Nanobody variants against an Aeropyrum prenyl-diphosphate synthase

The target was tritrans,polycis-undecaprenyl-diphosphate synthase (geranylgeranyl-diphosphate specific) from Aeropyrum.

Target sequence: MGQPRAIGIIPDGNRRWASLRGENLYIAYYTGYRNVKRILTYIRDFYPAIRSVYLYVLSRDNCSKRSRAELSILYRIMRRSIERDIAEIEKGGASLVIVGDINHPNLPDNIRESLAPYHFDMYLKKGSLPDGRRVVAGLCYDPFWEIEHYTPKTLPSRLLDEIDLVIRTGGEKRLSSFFPLLTRYAELYFIDKLWPDFTREDLDRAVQWFSTRRRPMGR

Starting nanobody (VHH), numbered sequentially: QVQLQESGGGLVQAGGSLRLSCAASGITFNNYIMAWYRQTPGKQRERIAIIHNNGTTGYVDSVKGRFTISRDDAKNTMYLQMNSLIPEDTAVYYCNLFIVRGYSSENFWGRGTQVTVSS

Here is the predicted structure of the unmutated complex.
């Protein structure tokens, strides 16, 4: 078996990373954001066979239950970087696909407006998903929201690539509602490192570990 | 023991070409990745090209389209064909082999070969 065609990343541990170092929450999320960019560039350059990278940016529970102060920090980082990040993804030959409740009342209008053209619903309306490589971001995502918002034939989880490998940092050994319909046969790579400490070598290790797995896929 | 030996470095004029070779011995594993790194003075060693076990290749943007990594499994030799060389390609080039053993990994390195591109 070769490399994964689709990987999922749950970049957990940013808040704990900052707490252990006495850093504020802005530093925690900014450092985590910078590491996401570094890892995406690394995959683009050295793993061209990986067609889809899924990122758990925010669950729907995060959007509903986290404090306004914490959410405003996350949204400030996103607002400062959104246009540049999209341009970098497209320059690299990939397309951004946002999956989740983009109309959630706690999502600021300016973020919603900037991301709406890249939302799964807009691609569906245009009649096709982007060809080629994809960066799929879960933003205010929940699987019950997905099932309730779409028909069985139009679900993001029906139409997007199944995830072959999930990498979760931060020590927890669970999916936390990360695309459960896309992870049915995924190999699960749980690592104790906190997301800001996750390295490019850790990614190499996870992908090579995947290549050693025997995958009967239901047999 | 895994041993890696680079060859093919040297001085070349801008616009020219070089082909680097990396002879590998002592490999008893089926699952490994081979790569080329380079290092300029005062900078960290950087990966520039990779060849995966299934033959898929990848490159950093600065060399994409100019450099080609390849492997001859019968000879246990990896190559880097470097075309359209520019002075910024001047560096020590290292052959690398990377393997995973369970949840750990191991890197093997060659001694490096100097490439100097003059204007």
């Amino acid at each position: 078996m070769g490399q994964p065609r689709a990987i999922g990343i749950i970049p957990d541990g940013n808040r704990r990373w900052a707490s252990l170092r006495g850093e504020n929450l802005y530093i925690a999320y900014y450092t985590g954001y910078r590491n996401v960019k570094r890892i995406l560039t690394y995959i683009r350059d050295f793993y061209p066979a990986i067609r889809s990278v899924y990122l758990y940016v925010l669950s729907r529970d995060n959007c509903s239950k986290r404090s306004r102060a914490e959410l405003s920090i996350l949204y400030r980082i996103m607002r400062r970087s959104i246009e540049r990040d999209i341009a970098e993804i497209e320059k690299g030959g990939a397309s951004l696909v946002i999956v989740g409740d983009i109309n959630h009342p706690n999502l600021p209008d300016n973020i919603r407006e900037s991301l709406a053209p890249y939302h799964f619903d807009m691609y569906l309306k245009k009649g096709s998903l982007p060809d080629g490589r994809r960066v799929v971001a879960g933003l205010c995502y929940d699987p019950f929201w997905e099932i309730e918002h779409y028909t069985p034939k139009t679900l993001p989880s029906r139409l997007l690539d199944e995830i072959d490998l999930v990498i979760r940092t931060g020590g927890e050994k669970r999916l936390s509602s990360f695309f459960p319909l896309l992870t049915r046969y995924a190999e699960l790579y749980f690592i104790d490192k906190l997301w800001p400490d996750f390295t490019r070598e850790d990614l190499d290790r996870a992908v090579q570990w995947f290549s050693t797995r025997r995958r009967p896929m239901g047999r | 023991q895994v041993q890696l030996q680079e060859s093919g470095g040297g001085l070349v004029q801008a616009g020219g070409s070089l082909r680097l070779s990396c002879a590998a011995s002592g490999i008893t594993f089926n699952n490994y990745i081979m790569a080329w790194y380079r290092q300029t003075p005062g900078k960290q060693r950087e990966r520039i090209a990779i060849i995966h076990n299934n033959g898929t290749t990848g490159y950093v943007d600065s060399v994409k389209g100019r450099f080609t990594i390849s492997r001859d499994d019968a000879k246990n030799t990896m190559y880097l064909q470097m075309n359209s060389l520019i002075p910024e390609d001047t560096a020590v080039y290292y052959c690398n082999l990377f393997i995973v053993r369970g949840y750990s990994s191991e890197n093997f390195w060659g001694r490096g070969t100097q490439v100097t591109v003059s204007s």

All structures and binding outcomes here were predicted by computation, and none was measured.

The first variant combined N53S in the binder's CDR2 with S105G and N107D in CDR3. N53 had no stable contact, S105 hydrogen-bonded to and lay against target R205, and N107 hydrogen-bonded to target E201. Predicted affinity was far lower than for the starting design, which remained the reference. No reliable pose emerged. Losing the serine hydroxyl or placing an acid near E201 could each have hurt, but their effects were not separated.

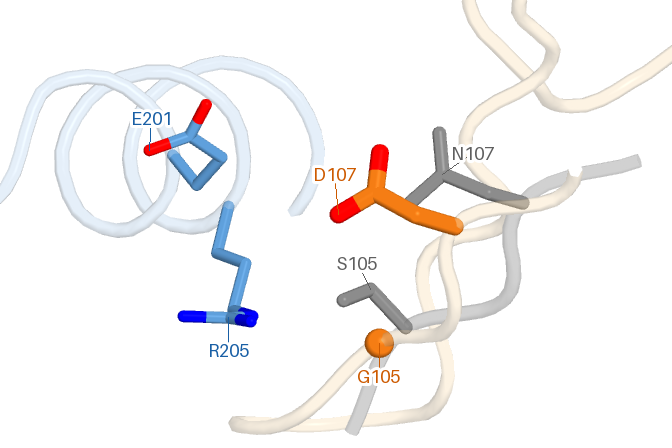
S105G and N107D near target E201 and R205, with old side chains gray, new ones orange and target residues blue. Only one of the repeated predictions is pictured each time, with dashes for its possible hydrogen bonds; the discussion ignores those that don't recur across predictions.

S104G changed a CDR3 serine that only grazed target R205. Predicted affinity fell sharply. The glycine made no lasting contact, and neighboring binder Y103 lost its packing against target Y189, suggesting that a more flexible loop held the tyrosine less well.

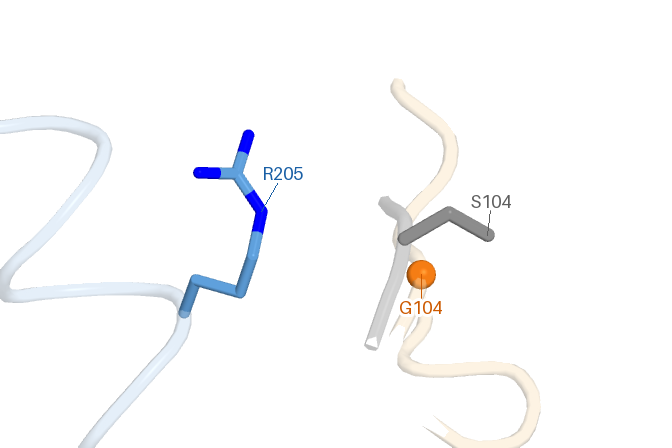
S104G beside target R205.

Y103S replaced that CDR3 tyrosine, which rested against target Y189 and W209. The result was much lower predicted affinity. Serine had no steady partner and was probably too short to reach this aromatic patch.

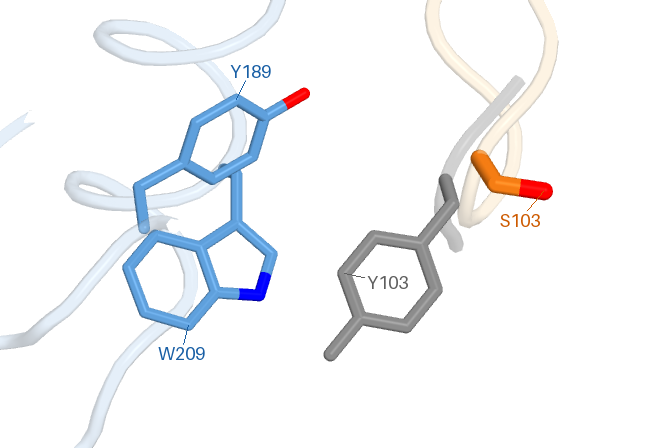
Y103S with target Y189 and W209.

In CDR2, G58D altered a glycine in marginal contact with target D45, F46 and P48. Predicted affinity dropped far below the reference. The complex could not be modelled confidently, though an aspartate here might have crowded the target and repelled D45.

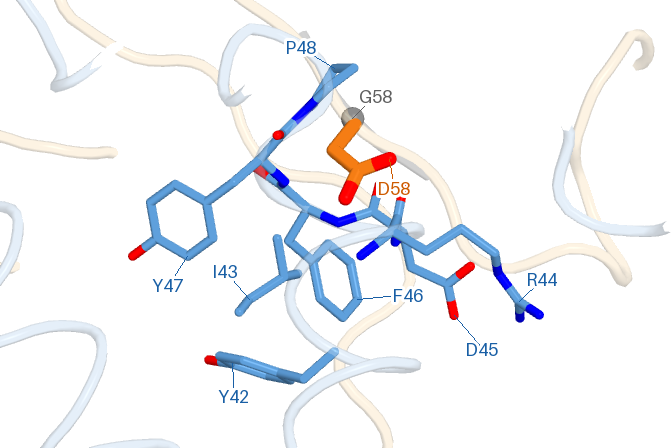
G58D laid onto the reference pose, near target D45, F46 and P48.

G102L put leucine in place of a CDR3 glycine that brushed target W209. This variant had far lower predicted affinity. Its placement was uncertain, but the loop may have needed glycine's small size or backbone freedom.

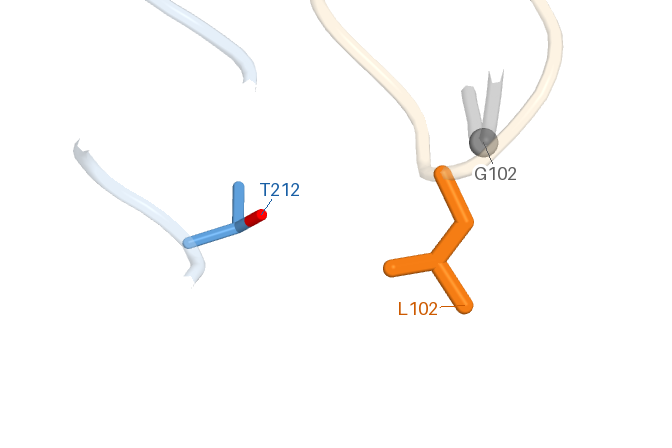
G102L laid onto the reference pose, near target T212.

I33L changed a CDR1 residue that sat against target Q208. Predicted affinity was higher, and the variant became the reference. Leucine kept Q208 and also reached target D204, although binder N107 lost its hydrogen bond to target E201. Branching farther from the backbone apparently fitted this face of the target helix better.

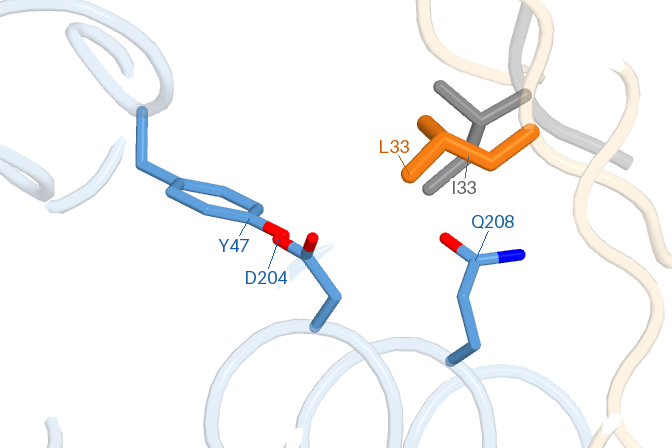
I33L with target Y47, D204 and Q208.

S105D replaced the CDR3 serine that leaned on target R205 and hydrogen-bonded to it. Predicted affinity came out much lower. There was no dependable pose. Aspartate might seem a natural partner for arginine, but target E201 lay nearby and may have repelled it.

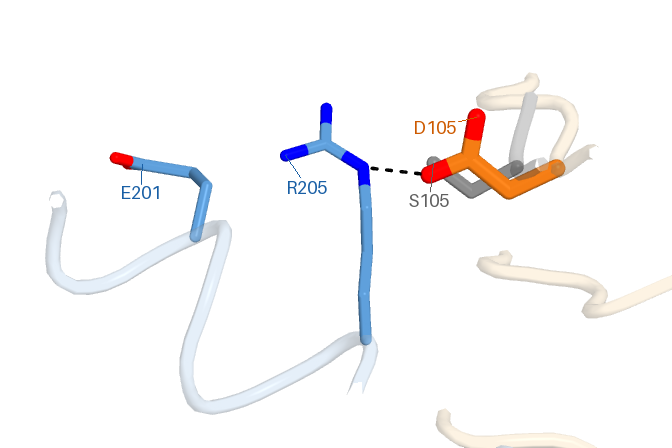
S105D near target E201 and R205.

Y103R exchanged the CDR3 tyrosine, which in this reference packed only against target Y189. Predicted affinity rose, and the change was carried forward with I33L. Arginine preserved the Y189 contact and added a hydrogen bond to the backbone of target F190. Its long stem probably stood in for the ring while its guanidinium group reached the target strand.

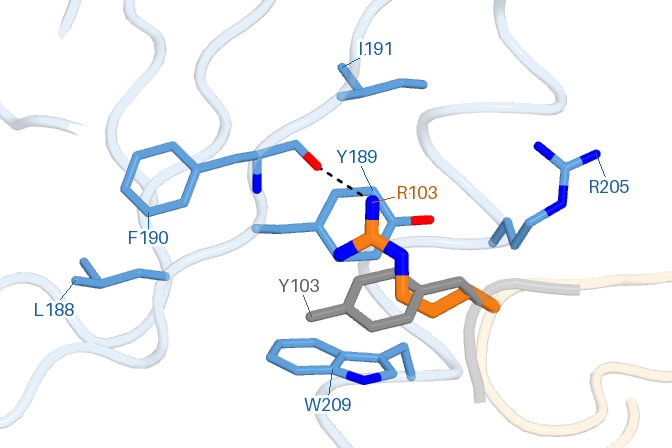
Y103R among target Y189, F190, R205 and W209.

I50R, V100N and N107D were tried together. In CDR2, I50 contacted target F46. In CDR3, V100 lay against target R205 and Q208, and N107 was again hydrogen-bonded to target E201. Predicted affinity was far lower. No convincing pose was found. Making two hydrophobic contacts charged or polar could have been costly, as could the acid near E201.

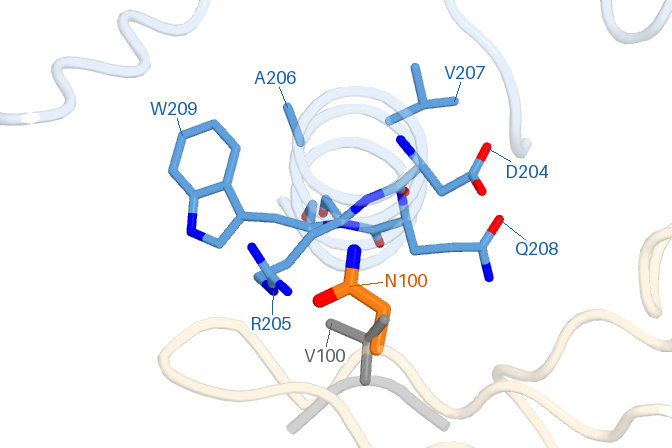
V100N laid onto the reference pose, near target R205, Q208 and W209.

G58P returned to the CDR2 glycine that skimmed target D45, F46 and P48. A large drop in predicted affinity followed. Proline packed against F46 and P48, but binder Y59 lost its backbone hydrogen bond with D45, and binder D61 its salt bridge with target R44. The rigid ring likely displaced the adjoining backbone, costing more than the added packing gave.

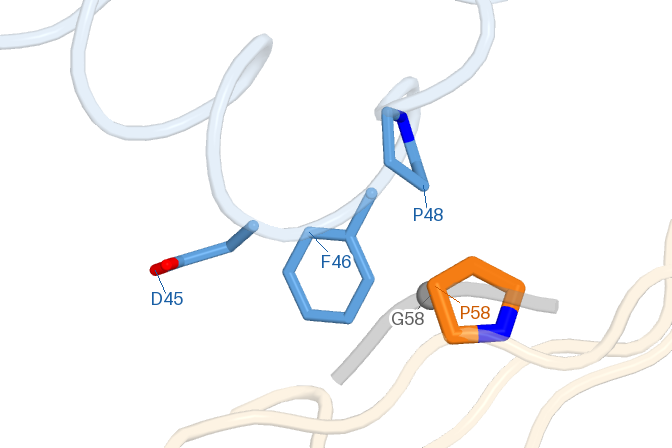
G58P with target D45, F46 and P48.

The next variant carried L33Y, H52S and G102N. L33 touched target D204 and Q208, and G102 grazed target W209. H52, in CDR2, nestled against target Q3 and Y47 and hydrogen-bonded to Q3 and the backbone of target F46. Predicted affinity fell steeply. The binder could not be placed reliably. Losing the histidine's network was one plausible cause, and extra bulk at 33 or 102 was another.

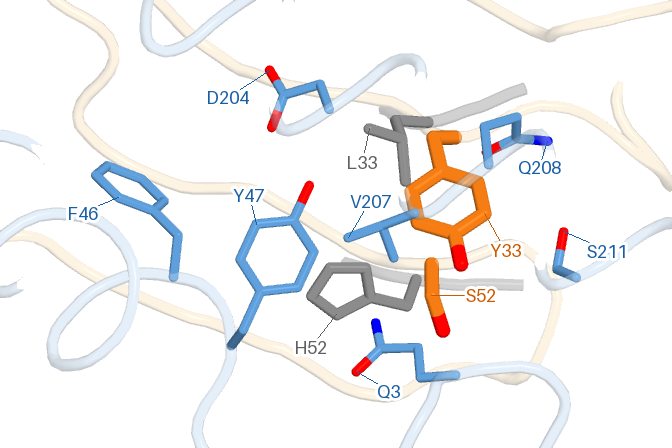
L33Y and H52S near target Q3, F46, Y47, D204 and Q208.

S104T added a methyl group to the CDR3 serine at the fringe of target R205. Predicted affinity was essentially unchanged, and the reference kept serine. Threonine touched R205 just as lightly and, unlike glycine, presumably preserved the loop's shape.

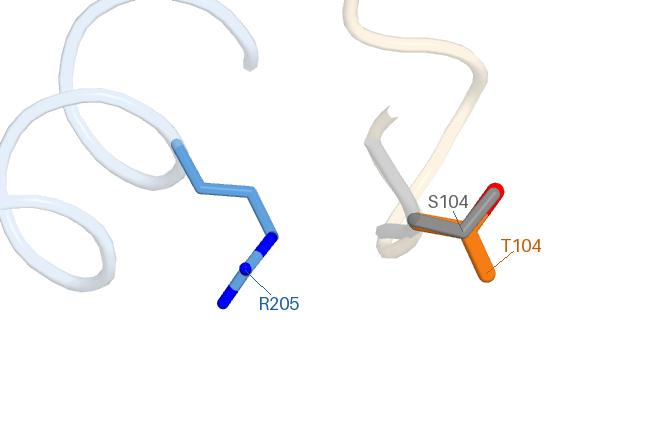
S104T beside target R205.

V100I, R103K and N107D all lay in CDR3. V100 contacted target R205 and Q208, R103 engaged target Y189 and the F190 backbone, and N107 hydrogen-bonded to target E201. Together the changes gave much lower predicted affinity. Isoleucine kept valine's partners, but neither K103 nor D107 held a steady contact. Binder N31 also lost a hydrogen bond to target Q208 and packing against target T212. These losses probably mattered, though no single change could be blamed.

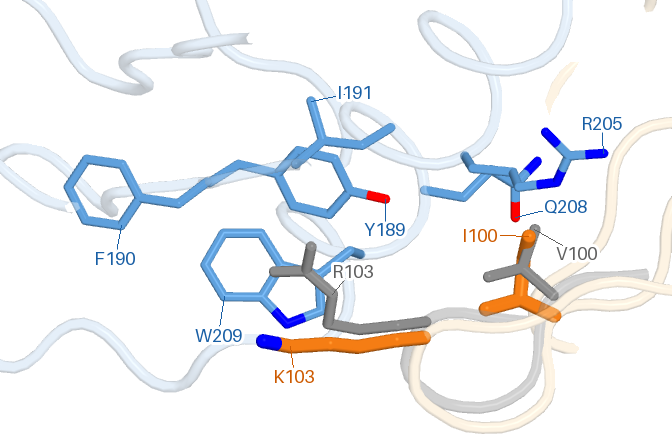
V100I and R103K with target Y189, F190, R205 and Q208.

Another variant combined L33T, Y59T and R103F. L33 rested on target D204 and Q208, Y59 in CDR2 paired backbones with target D45, and R103 contacted target Y189 and F190. Predicted affinity ended far below the reference. T59 kept the backbone bond, T33 traded its packing for a hydrogen bond to Q208, and F103 lay against target Y189 and W209 without bonding to F190. Binder N31 again lost its contacts. The new interactions seemingly did not make up for those removed.

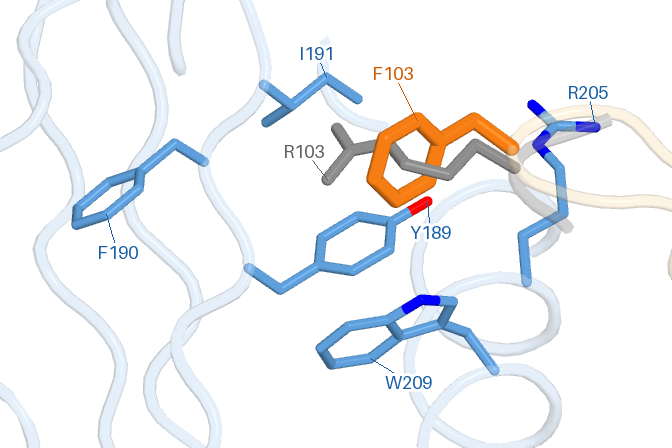
R103F with target Y189, F190 and W209.

N53S, F98E and S104T came next. N53 and S104 lightly touched target Q208 and R205, respectively, while F98 in CDR3 lay across target E201, D204 and R205. Predicted affinity was much lower. No trustworthy pose resulted. S104T alone had been neutral, and replacing a ring with an acid between two target acids made F98E the likeliest cause, although N53S was never tested alone.

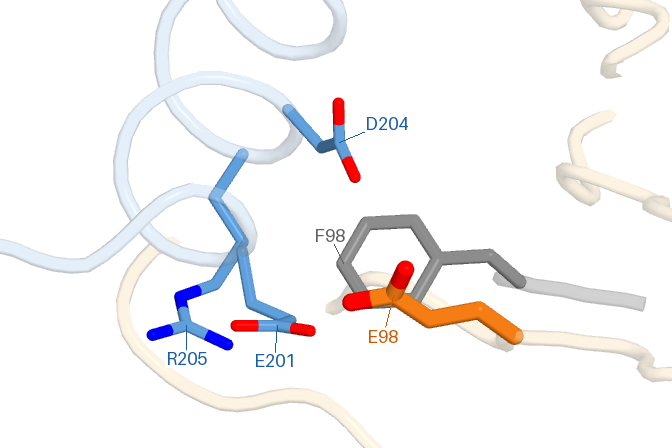
F98E near target E201, D204 and R205.

R103M replaced the arginine that lay along target Y189 and bonded to the target's F190 backbone. This lowered predicted affinity. Methionine retained the Y189 packing but could not donate the hydrogen bond, supporting the idea that arginine's polar tip mattered as well as its length.

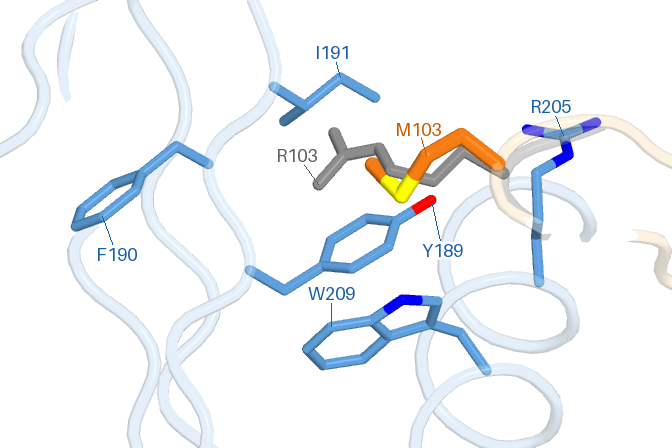
R103M with target Y189, F190 and W209.

F29S in CDR1 was combined with I50V and T56V in CDR2. F29 had no stable target contact, I50 sat against target F46, and T56 just reached target P48 and A49. Predicted affinity was higher, and all three changes entered the reference. S29 still made no steady contact, V50 kept F46, and V56 packed against P48 and A49. Binder R103 gained contact with target W209, while binder L33 lost target Q208. A better hydrophobic match at 56 may have helped, but no variant isolated it.

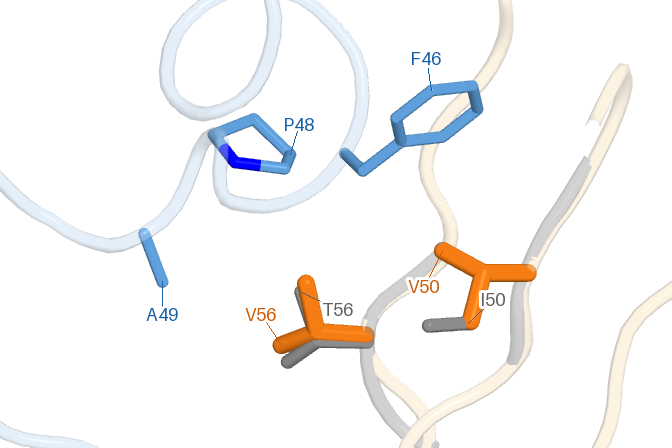
T56V and I50V with target F46, P48 and A49.

That variant was the best overall. It carried F29S, I33L, I50V, T56V and Y103R, with a confidently modelled interface and far higher predicted affinity than the start.

Final sequence: QVQLQESGGGLVQAGGSLRLSCAASGITSNNYLMAWYRQTPGKQRERIAVIHNNGVTGYVDSVKGRFTISRDDAKNTMYLQMNSLIPEDTAVYYCNLFIVRGRSSENFWGRGTQVTVSS

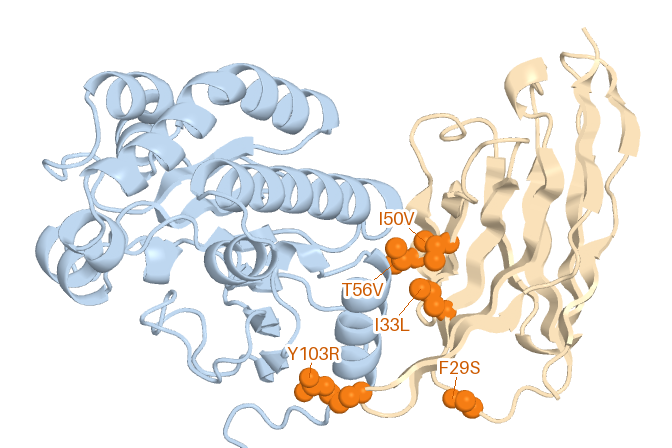
The final complex, with the target pale blue, the binder pale orange and side chains that differ from the start as orange spheres.

Along the target helix from E201 to T212, the predictions favored hydrophobic packing from binder L33, F98 and V100, flanked by neutral hydrogen-bonding side chains at N31, S105 and N107. At binder position 103 they favored arginine, which combined packing against target Y189 and W209 with a bond to the F190 backbone. Around target Y42 to A49, the favored design used small hydrophobic residues at binder 50 and 56, hydrogen bonds from H52 and an undisturbed Y59 backbone. Binder framework residue R47, never varied, linked target Y42 and F46 with D204.

The predictions argued against aspartate or proline at binder 58, leucine at 102, glycine at 104 and a short side chain at 103. They also disfavored every variant that put a new acid near target E201 or D204, despite the neighboring positive charge of R205.